# Designing a minibinder against a RelE/ParE family toxin

The target is a type II toxin-antitoxin system RelE/ParE family toxin.

Target sequence: MLPSRIKYADEKVQKEFERLKEKNPELYKWINNAMDILEEDAHSGIQIQKRLIPYEYIKKYSVDNLWKYNLPKGWRLIYFIGHEEIVVICIILEWFDHKRYERRFRY

Starting binder sequence: HDDDDDDAVVDPEDAREINRLFRIIFRILRRLAALKAQGDGNEAEIARLYRQLEQNYKRFLQLSRRNPRRRFYYLRRAVVRAIYRLLDQ

Backbone model:
Amino acid sequence: MLPSRIKYADEKVQKEFERLKEKNPELYKWINNAMDILEEDAHSGIQIQKRLIPYEYIKKYSVDNLWKYNLPKGWRLIYFIGHEEIVVICIILEWFDHKRYERRFRY
Amino acid sequence: HDDDDDDAVVDPEDAREINRLFRIIFRILRRLAALKAQGDGNEAEIARLYRQLEQNYKRFLQLSRRNPRRRFYYLRRAVVRAIYRLLDQ
């Protein structure tokens, strides 16, 4: 697999990420480090089984795959993988602390 | 991280292979850039070179990641940026 290109699901996600630089610089740094790793190989996260994908993601983003990348202190970065010709695209969706992740994913 | 990155034990055979793969990857990238600049007529060679690029990149990534030295991280970043530049044409 060749390197992936990082994209955001929409402008709202991108703006929320950039605001983290001021609001939560530690999380901003962790997500940037994760993006570097995902650029190298988008399969570096953990794929969520298709039957466990929360319906909200299917409804909102029409995804057929969903992945999580574990960050420090129980945070998760949520993304999916798409293609543009030979280029793998890693599309950043959301990030959650542990409590919010459990609520969304209802384990 | 600092001590592990700077003082990490690296398998010397892996280090040599990482450097060799880095050079091979850039040779392939230069060839691809030249062929794409020539325009039509090189599609089969371009496809073959993309397959070779992927194979060499996969091995380079595997070896450089299992040898956690800061230099190898920067080599990975250089390769990723060079591939992006090629794909942007």

All structures and binding effects here are computed predictions, and none comes from an experiment.

## 1. p.Tyr57Arg

Tyr57, in binder helix 3, rests against the target's Leu2 and Pro3 and hydrogen-bonds to the backbone of its Glu40. What happens when arginine takes its place?

Predicted affinity is much lower, so the starting sequence remains the working design. The mutant cannot be placed on the target with confidence. A flexible, charged side chain is probably a poor substitute for a ring that covers nonpolar residues while presenting a hydroxyl to the backbone.

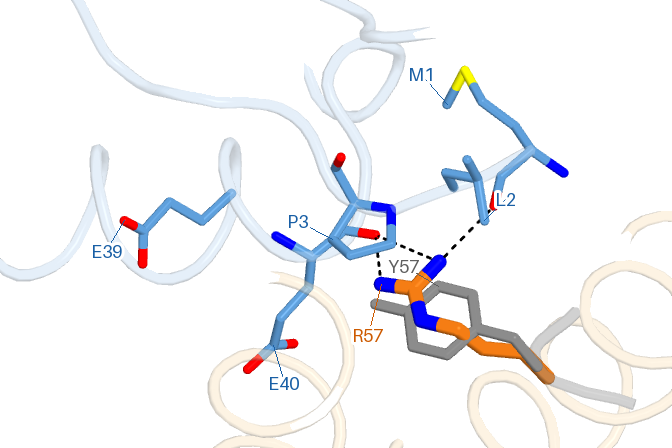
The p.Tyr57Arg site, with the old side chain in gray, the new one in orange, and target residues including Leu2, Pro3 and Glu40 in blue. Dashes in these pictures mark polar contacts in a single prediction; the text goes by what most predictions agree on, which may be fewer bonds.

## 2. p.Tyr73His/p.Arg77His

In binder helix 4, Tyr73 hydrogen-bonds to target Asp36, and Arg77 forms a salt bridge with target Glu39. How do two histidines compare?

Computed binding goes down, and neither is kept. Both lack a stable partner on the target, perhaps because histidine is shorter and mostly uncharged. This mutant does not show how the cost divides between them.

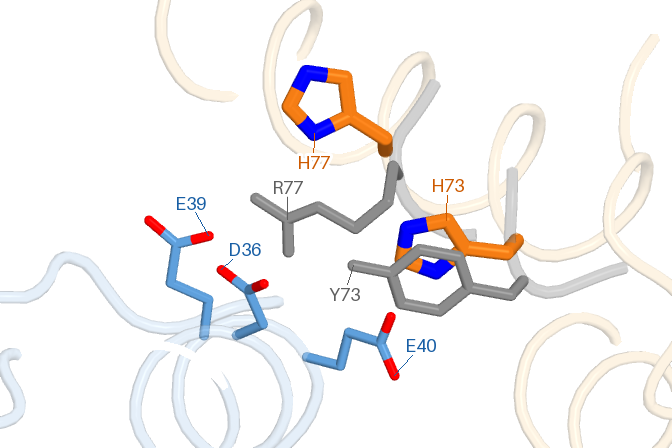
The p.Tyr73His/p.Arg77His substitutions with target Asp36, Glu39 and Glu40.

## 3. p.Arg65Lys

Arg65, in binder helix 3, forms a salt bridge with target Glu40 and hydrogen-bonds to the target's Ser44 and Ile37 backbone. What does lysine do here?

The substitution is computed to be unfavorable, and Arg65 stays. Lysine retains the salt bridge but neither hydrogen bond, which suggests that arginine's branched guanidinium group supplies more than a positive charge.

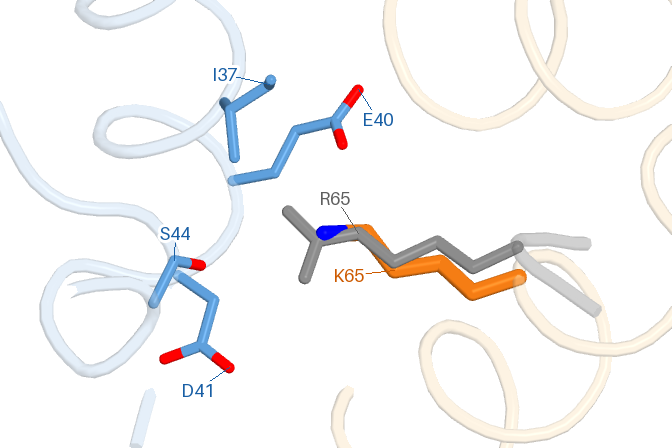
The p.Arg65Lys substitution with target Ile37, Glu40, Asp41 and Ser44.

## 4. p.Tyr84Phe

Tyr84, in binder helix 4, lies against target Ser4, Arg5 and Glu39 and hydrogen-bonds to the Ser4 backbone. What follows from removing its hydroxyl?

Predicted affinity is higher, and this mutant becomes the working design. Phe84 gives up the hydrogen bond, keeps the packing and also reaches target Pro3. Elsewhere, binder Arg77 gains a salt bridge with target Glu40, while binder Tyr73 loses its bond to target Asp36. The ring may settle more snugly when it has no hydroxyl to position.

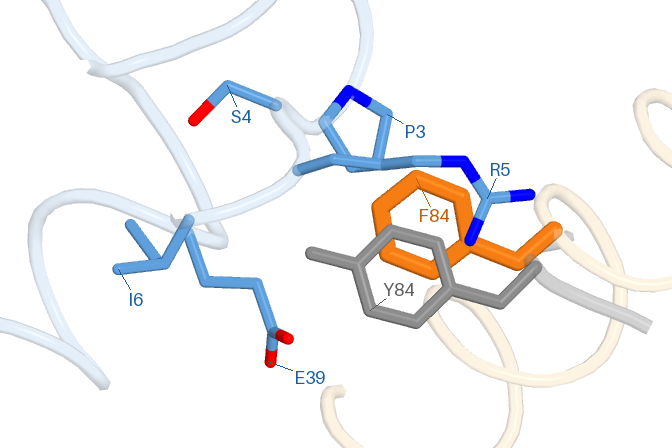
The p.Tyr84Phe substitution with target Pro3, Ser4, Arg5 and Glu39.

## 5. p.His1Asn

His1, in the loop that begins the binder, has no lasting contact with the target. What is the effect of asparagine?

Computed binding is essentially unchanged, and the working design keeps His1. Asn1 finds no steady partner either, which likely explains the result.

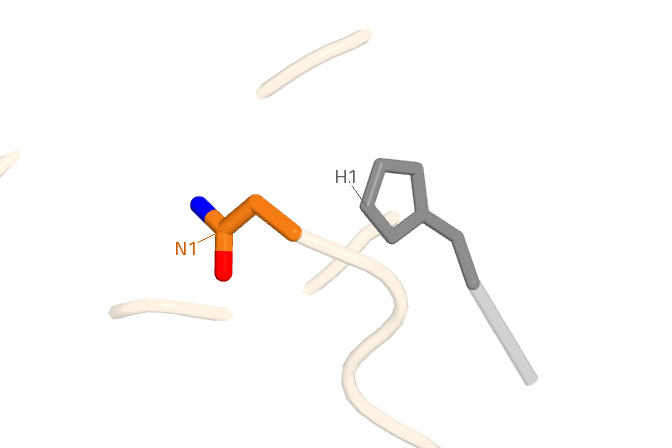
The p.His1Asn site, with the old binder laid onto the new pose and no target residue near enough to draw.

## 6. p.Tyr50Phe

Tyr50, in binder helix 3, leans on Ile86 in a target loop. How does phenylalanine fare?

Predicted affinity stays about level, so the substitution is not adopted. Phe50 still meets target Ile86, although binder Leu87 no longer does. The hydroxyl appears to contribute little here.

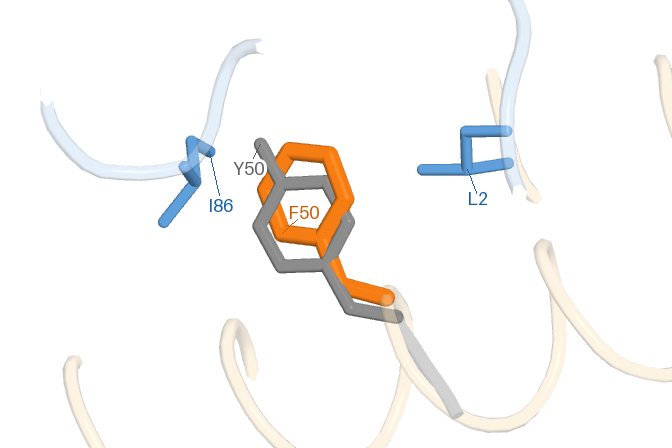
The p.Tyr50Phe substitution with target Leu2 and Ile86.

## 7. p.Tyr50Ile/p.Arg65Glu

Binder Tyr50 touches target Ile86, while binder Arg65 engages the target's Glu40 and Ile37 backbone. What if they become isoleucine and glutamate, respectively?

Computed binding goes down sharply, and the pair is discarded. Ile50 maintains the contact with target Ile86, but Glu65 loses arginine's bonds and puts a negative charge beside target Glu40. Repulsion is a plausible cause, though neither substitution is tested alone.

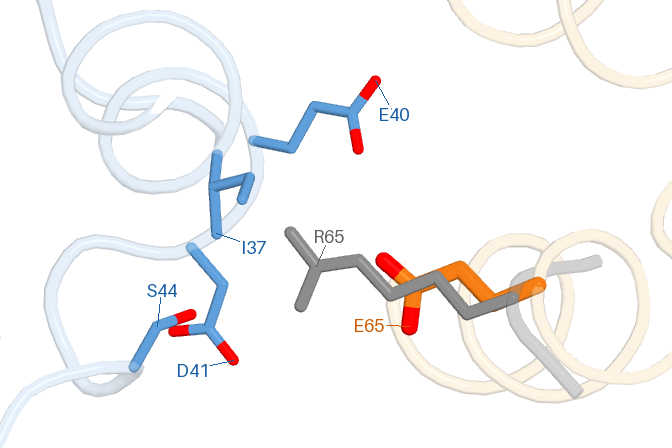
The p.Arg65Glu substitution with target Ile37, Glu40, Asp41 and Ser44.

## 8. p.Arg65Gly

Binder Arg65 pairs with target Glu40 and bonds to the backbone of target Ile37. What comes of removing its side chain altogether?

Predicted affinity is lower, and arginine is retained. Gly65 has no steady hold on the target, and a new contact between binder Leu61 and target Asp41 does not make up the difference. The missing polar bonds probably account for the drop, and glycine may also loosen the helix.

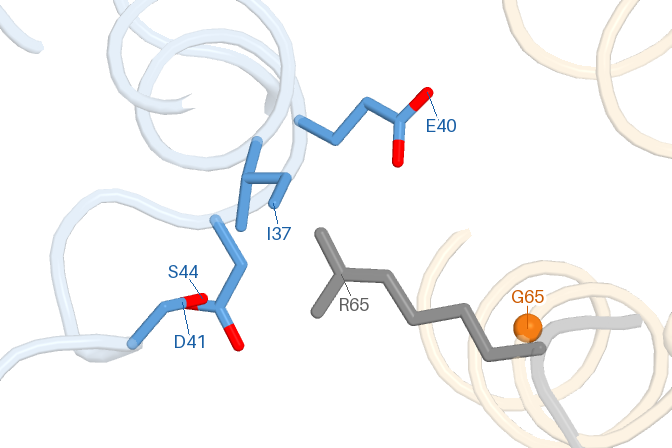
The p.Arg65Gly substitution with target Ile37, Glu40, Asp41 and Ser44.

## 9. p.Arg65His/p.Phe84Lys

Binder Arg65 bonds to target Ile37 and Glu40, and binder Phe84 covers target Pro3, Ser4, Arg5 and Glu39. How does the design respond to histidine at 65 and lysine at 84?

The combination is computed to be strongly unfavorable and is not carried forward. His65 makes only a hydrogen bond to target Glu40. Lys84 touches target Pro3 and forms a salt bridge with Glu39, but leaves Ser4 and Arg5.

Binder Ile83 picks up target Leu2, while binder Arg77 and Leu87 lose target Glu40 and Val87, respectively. A new charge pair seems unable to offset these losses, but the substitutions' separate effects are unknown.

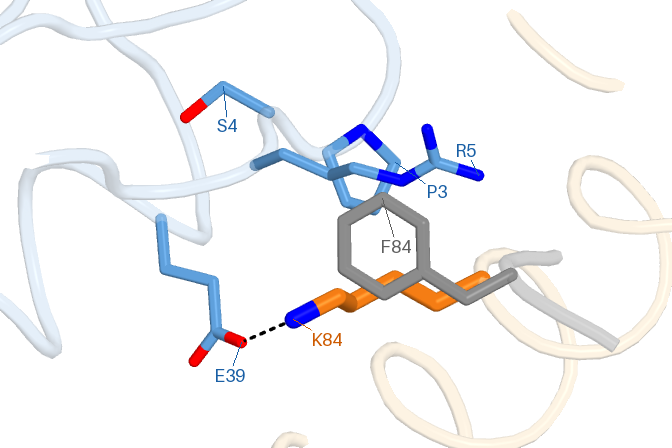
The p.Phe84Lys substitution with target Pro3, Ser4, Arg5 and Glu39.

## 10. p.Val80Tyr

Val80, in binder helix 4, sits against target Pro3 and Glu39. What does the larger tyrosine do?

Predicted affinity is far lower, so Val80 remains. Tyr80 keeps both contacts and adds a hydrogen bond to the target's Ser4 backbone. However, binder Arg77 loses its salt bridge with target Glu40, and binder Phe84 trades target Glu39 for Val87. The bulky ring probably displaces its neighbors at a site better suited to a small residue.

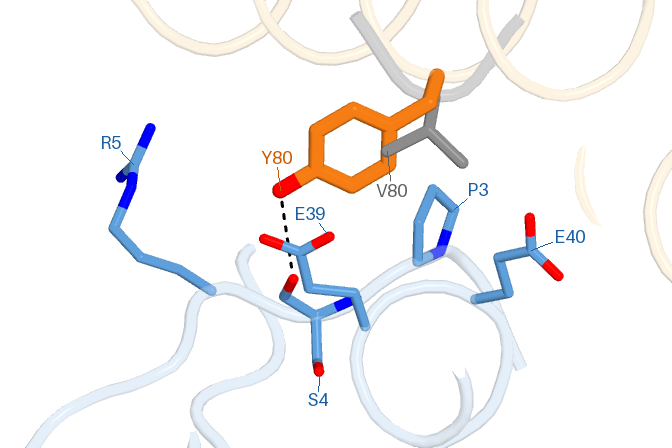
The p.Val80Tyr substitution with target Pro3, Ser4, Arg5, Glu39 and Glu40.

## 11. p.Arg76Glu

Arg76, in binder helix 4, lies along target Glu40 and forms a salt bridge with it. What is the result of reversing its charge?

Computed binding goes down, and the working design stands. Glu76 makes no persistent target contact. Binder Tyr57 and Leu61 also let go of target Glu40, and binder Arg65 loses its bond to target Ile37, while binder Lys36 and Tyr50 reach target Glu85. This pattern suggests that the binder shifts away from Glu40 when it presents a like charge.

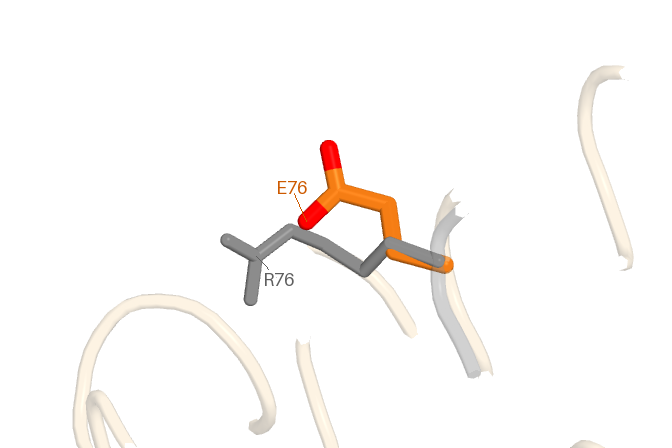
The p.Arg76Glu site, with the old binder laid onto the new pose and no target residue near enough to draw.

## 12. p.Tyr57Met/p.Phe84Tyr

Binder Tyr57 contacts the target's Leu2, Pro3 and Glu40 backbone, and binder Phe84 contacts its Pro3, Ser4, Arg5 and Glu39. What happens with methionine at 57 and tyrosine restored at 84?

The mutant is computed to be highly unfavorable and is set aside. Its modelled placement is too uncertain to reveal new contacts. Because the starting design forms an interface with Tyr84, losing the ring at 57 is the likelier main cause, though p.Tyr57Met is not tested alone.

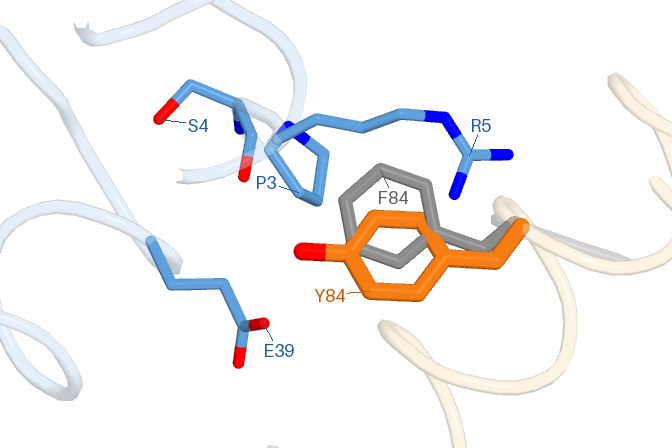
The p.Phe84Tyr substitution, with the mutant laid onto the earlier design's pose beside target Pro3, Ser4, Arg5 and Glu39.

## 13. p.Glu54Ser/p.Arg77Lys

Glu54, in binder helix 3, touches target Met1 and Leu2 and hydrogen-bonds to the Met1 backbone. Binder Arg77 forms salt bridges with target Glu39 and Glu40. How do serine at 54 and lysine at 77 compare?

Computed binding goes up, and both enter the working design. Ser54 keeps the contacts with target Met1 but leaves Leu2. Lys77 preserves the salt bridges and adds target Asp36, through both a salt bridge and a backbone hydrogen bond. Binder Tyr57, Lys58 and Leu61 now gather around target Met1.

Serine may make room for that methionine, and lysine may fit the acidic cluster better, but the gain cannot be assigned to either alone.

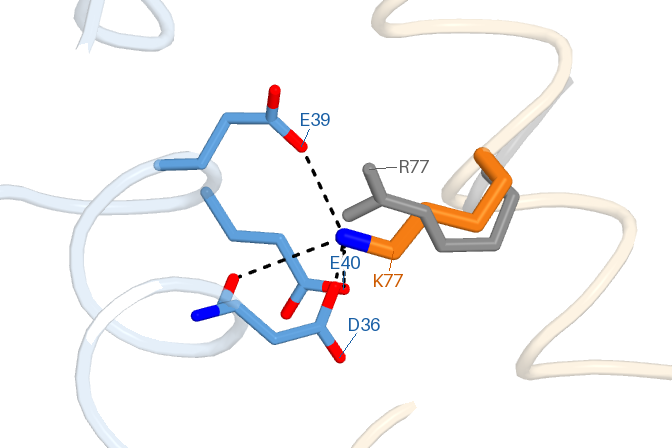
The p.Arg77Lys substitution with target Asp36, Glu39 and Glu40.

## 14. p.His1Asn/p.Asp3Glu

Neither the binder's His1 nor its Asp3, in helix 1, touches the target consistently. What do asparagine and glutamate do in their places?

Predicted affinity is about the same, and neither is adopted. The new residues also lack stable target contacts, so this end of the binder seems to matter little to the interface.

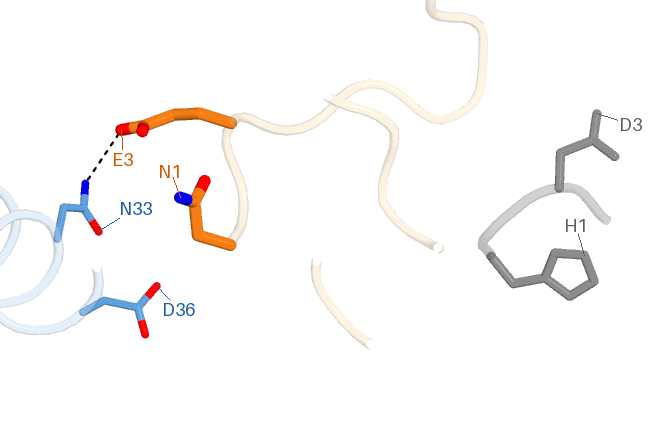
The p.His1Asn/p.Asp3Glu substitutions, with the old binder laid onto the new pose and target Asn33 and Asp36 drawn.

## 15. p.Leu87Trp

Leu87, in binder helix 4, rests on Val87 in a target strand. What is the effect of tryptophan?

The substitution is computed to be favorable and joins the working design. Trp87 holds on to target Val87 and extends to target Leu2, while binder Phe84 gains a backbone hydrogen bond with target Arg5. The broad indole ring probably spans nonpolar surface that leucine cannot cover.

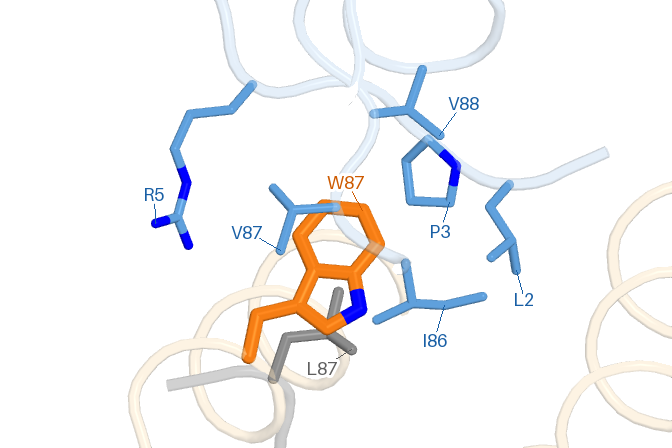
The p.Leu87Trp substitution with target residues including Leu2, Arg5 and Val87.

## 16. p.Tyr73Trp

In the current working design, binder Tyr73 lies against target Asp36 and again hydrogen-bonds to it. How does tryptophan fare here?

Computed binding hardly moves, and Tyr73 stays. Trp73 has no steady target contact, and binder Lys77 loses its bonds to target Asp36. These losses do not explain the level result, unless contacts with Asp36 contribute little.

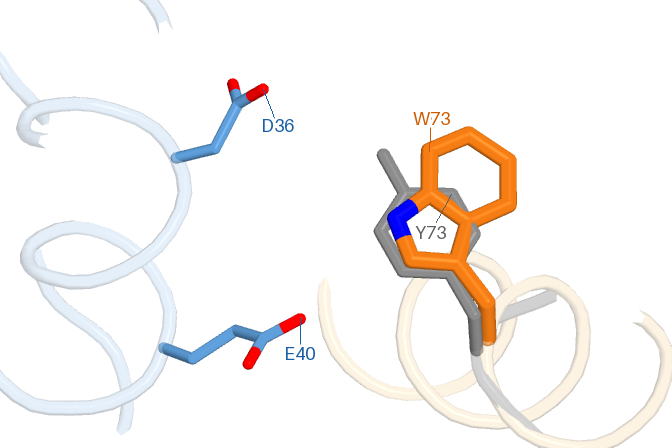
The p.Tyr73Trp substitution with target Asp36 and Glu40.

## The final design and what the predictions favor

The best design overall comes from mutant 15 and carries p.Glu54Ser/p.Arg77Lys/p.Tyr84Phe/p.Leu87Trp. Its predicted affinity is much higher than the starting binder's, and its interface is modelled with confidence.

Final binder sequence: HDDDDDDAVVDPEDAREINRLFRIIFRILRRLAALKAQGDGNEAEIARLYRQLSQNYKRFLQLSRRNPRRRFYYLRKAVVRAIFRLWDQ

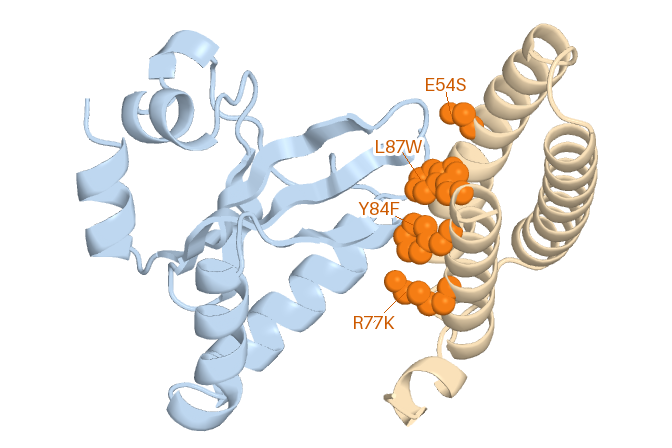
The whole final complex, with the target in pale blue, the binder in pale orange and the side chains that differ from the start as orange spheres.

The predictions favor a binder whose helices 3 and 4 serve two kinds of target surface. Opposite the acidic helix bearing target Glu39 and Glu40, they favor positive charge: arginine at binder positions 65 and 76, and lysine at 77, whose gain is seen only together with serine at 54.

Over the target's first few residues and its Val87, they favor largely nonpolar side chains sized to each site. That means tyrosine at binder position 57, a compact valine at 80, phenylalanine at 84 and a broad tryptophan at 87. The binder's N-terminus tolerates the substitutions tried, as do position 50 with phenylalanine and position 73 with tryptophan.

The predictions argue against acidic residues near target Glu40, replacing binder Arg65 even with lysine, removing the ring at 57 and placing a bulky ring at 80. They also give little reason to pursue an extra hydrogen bond or salt bridge when it disturbs the surrounding contacts.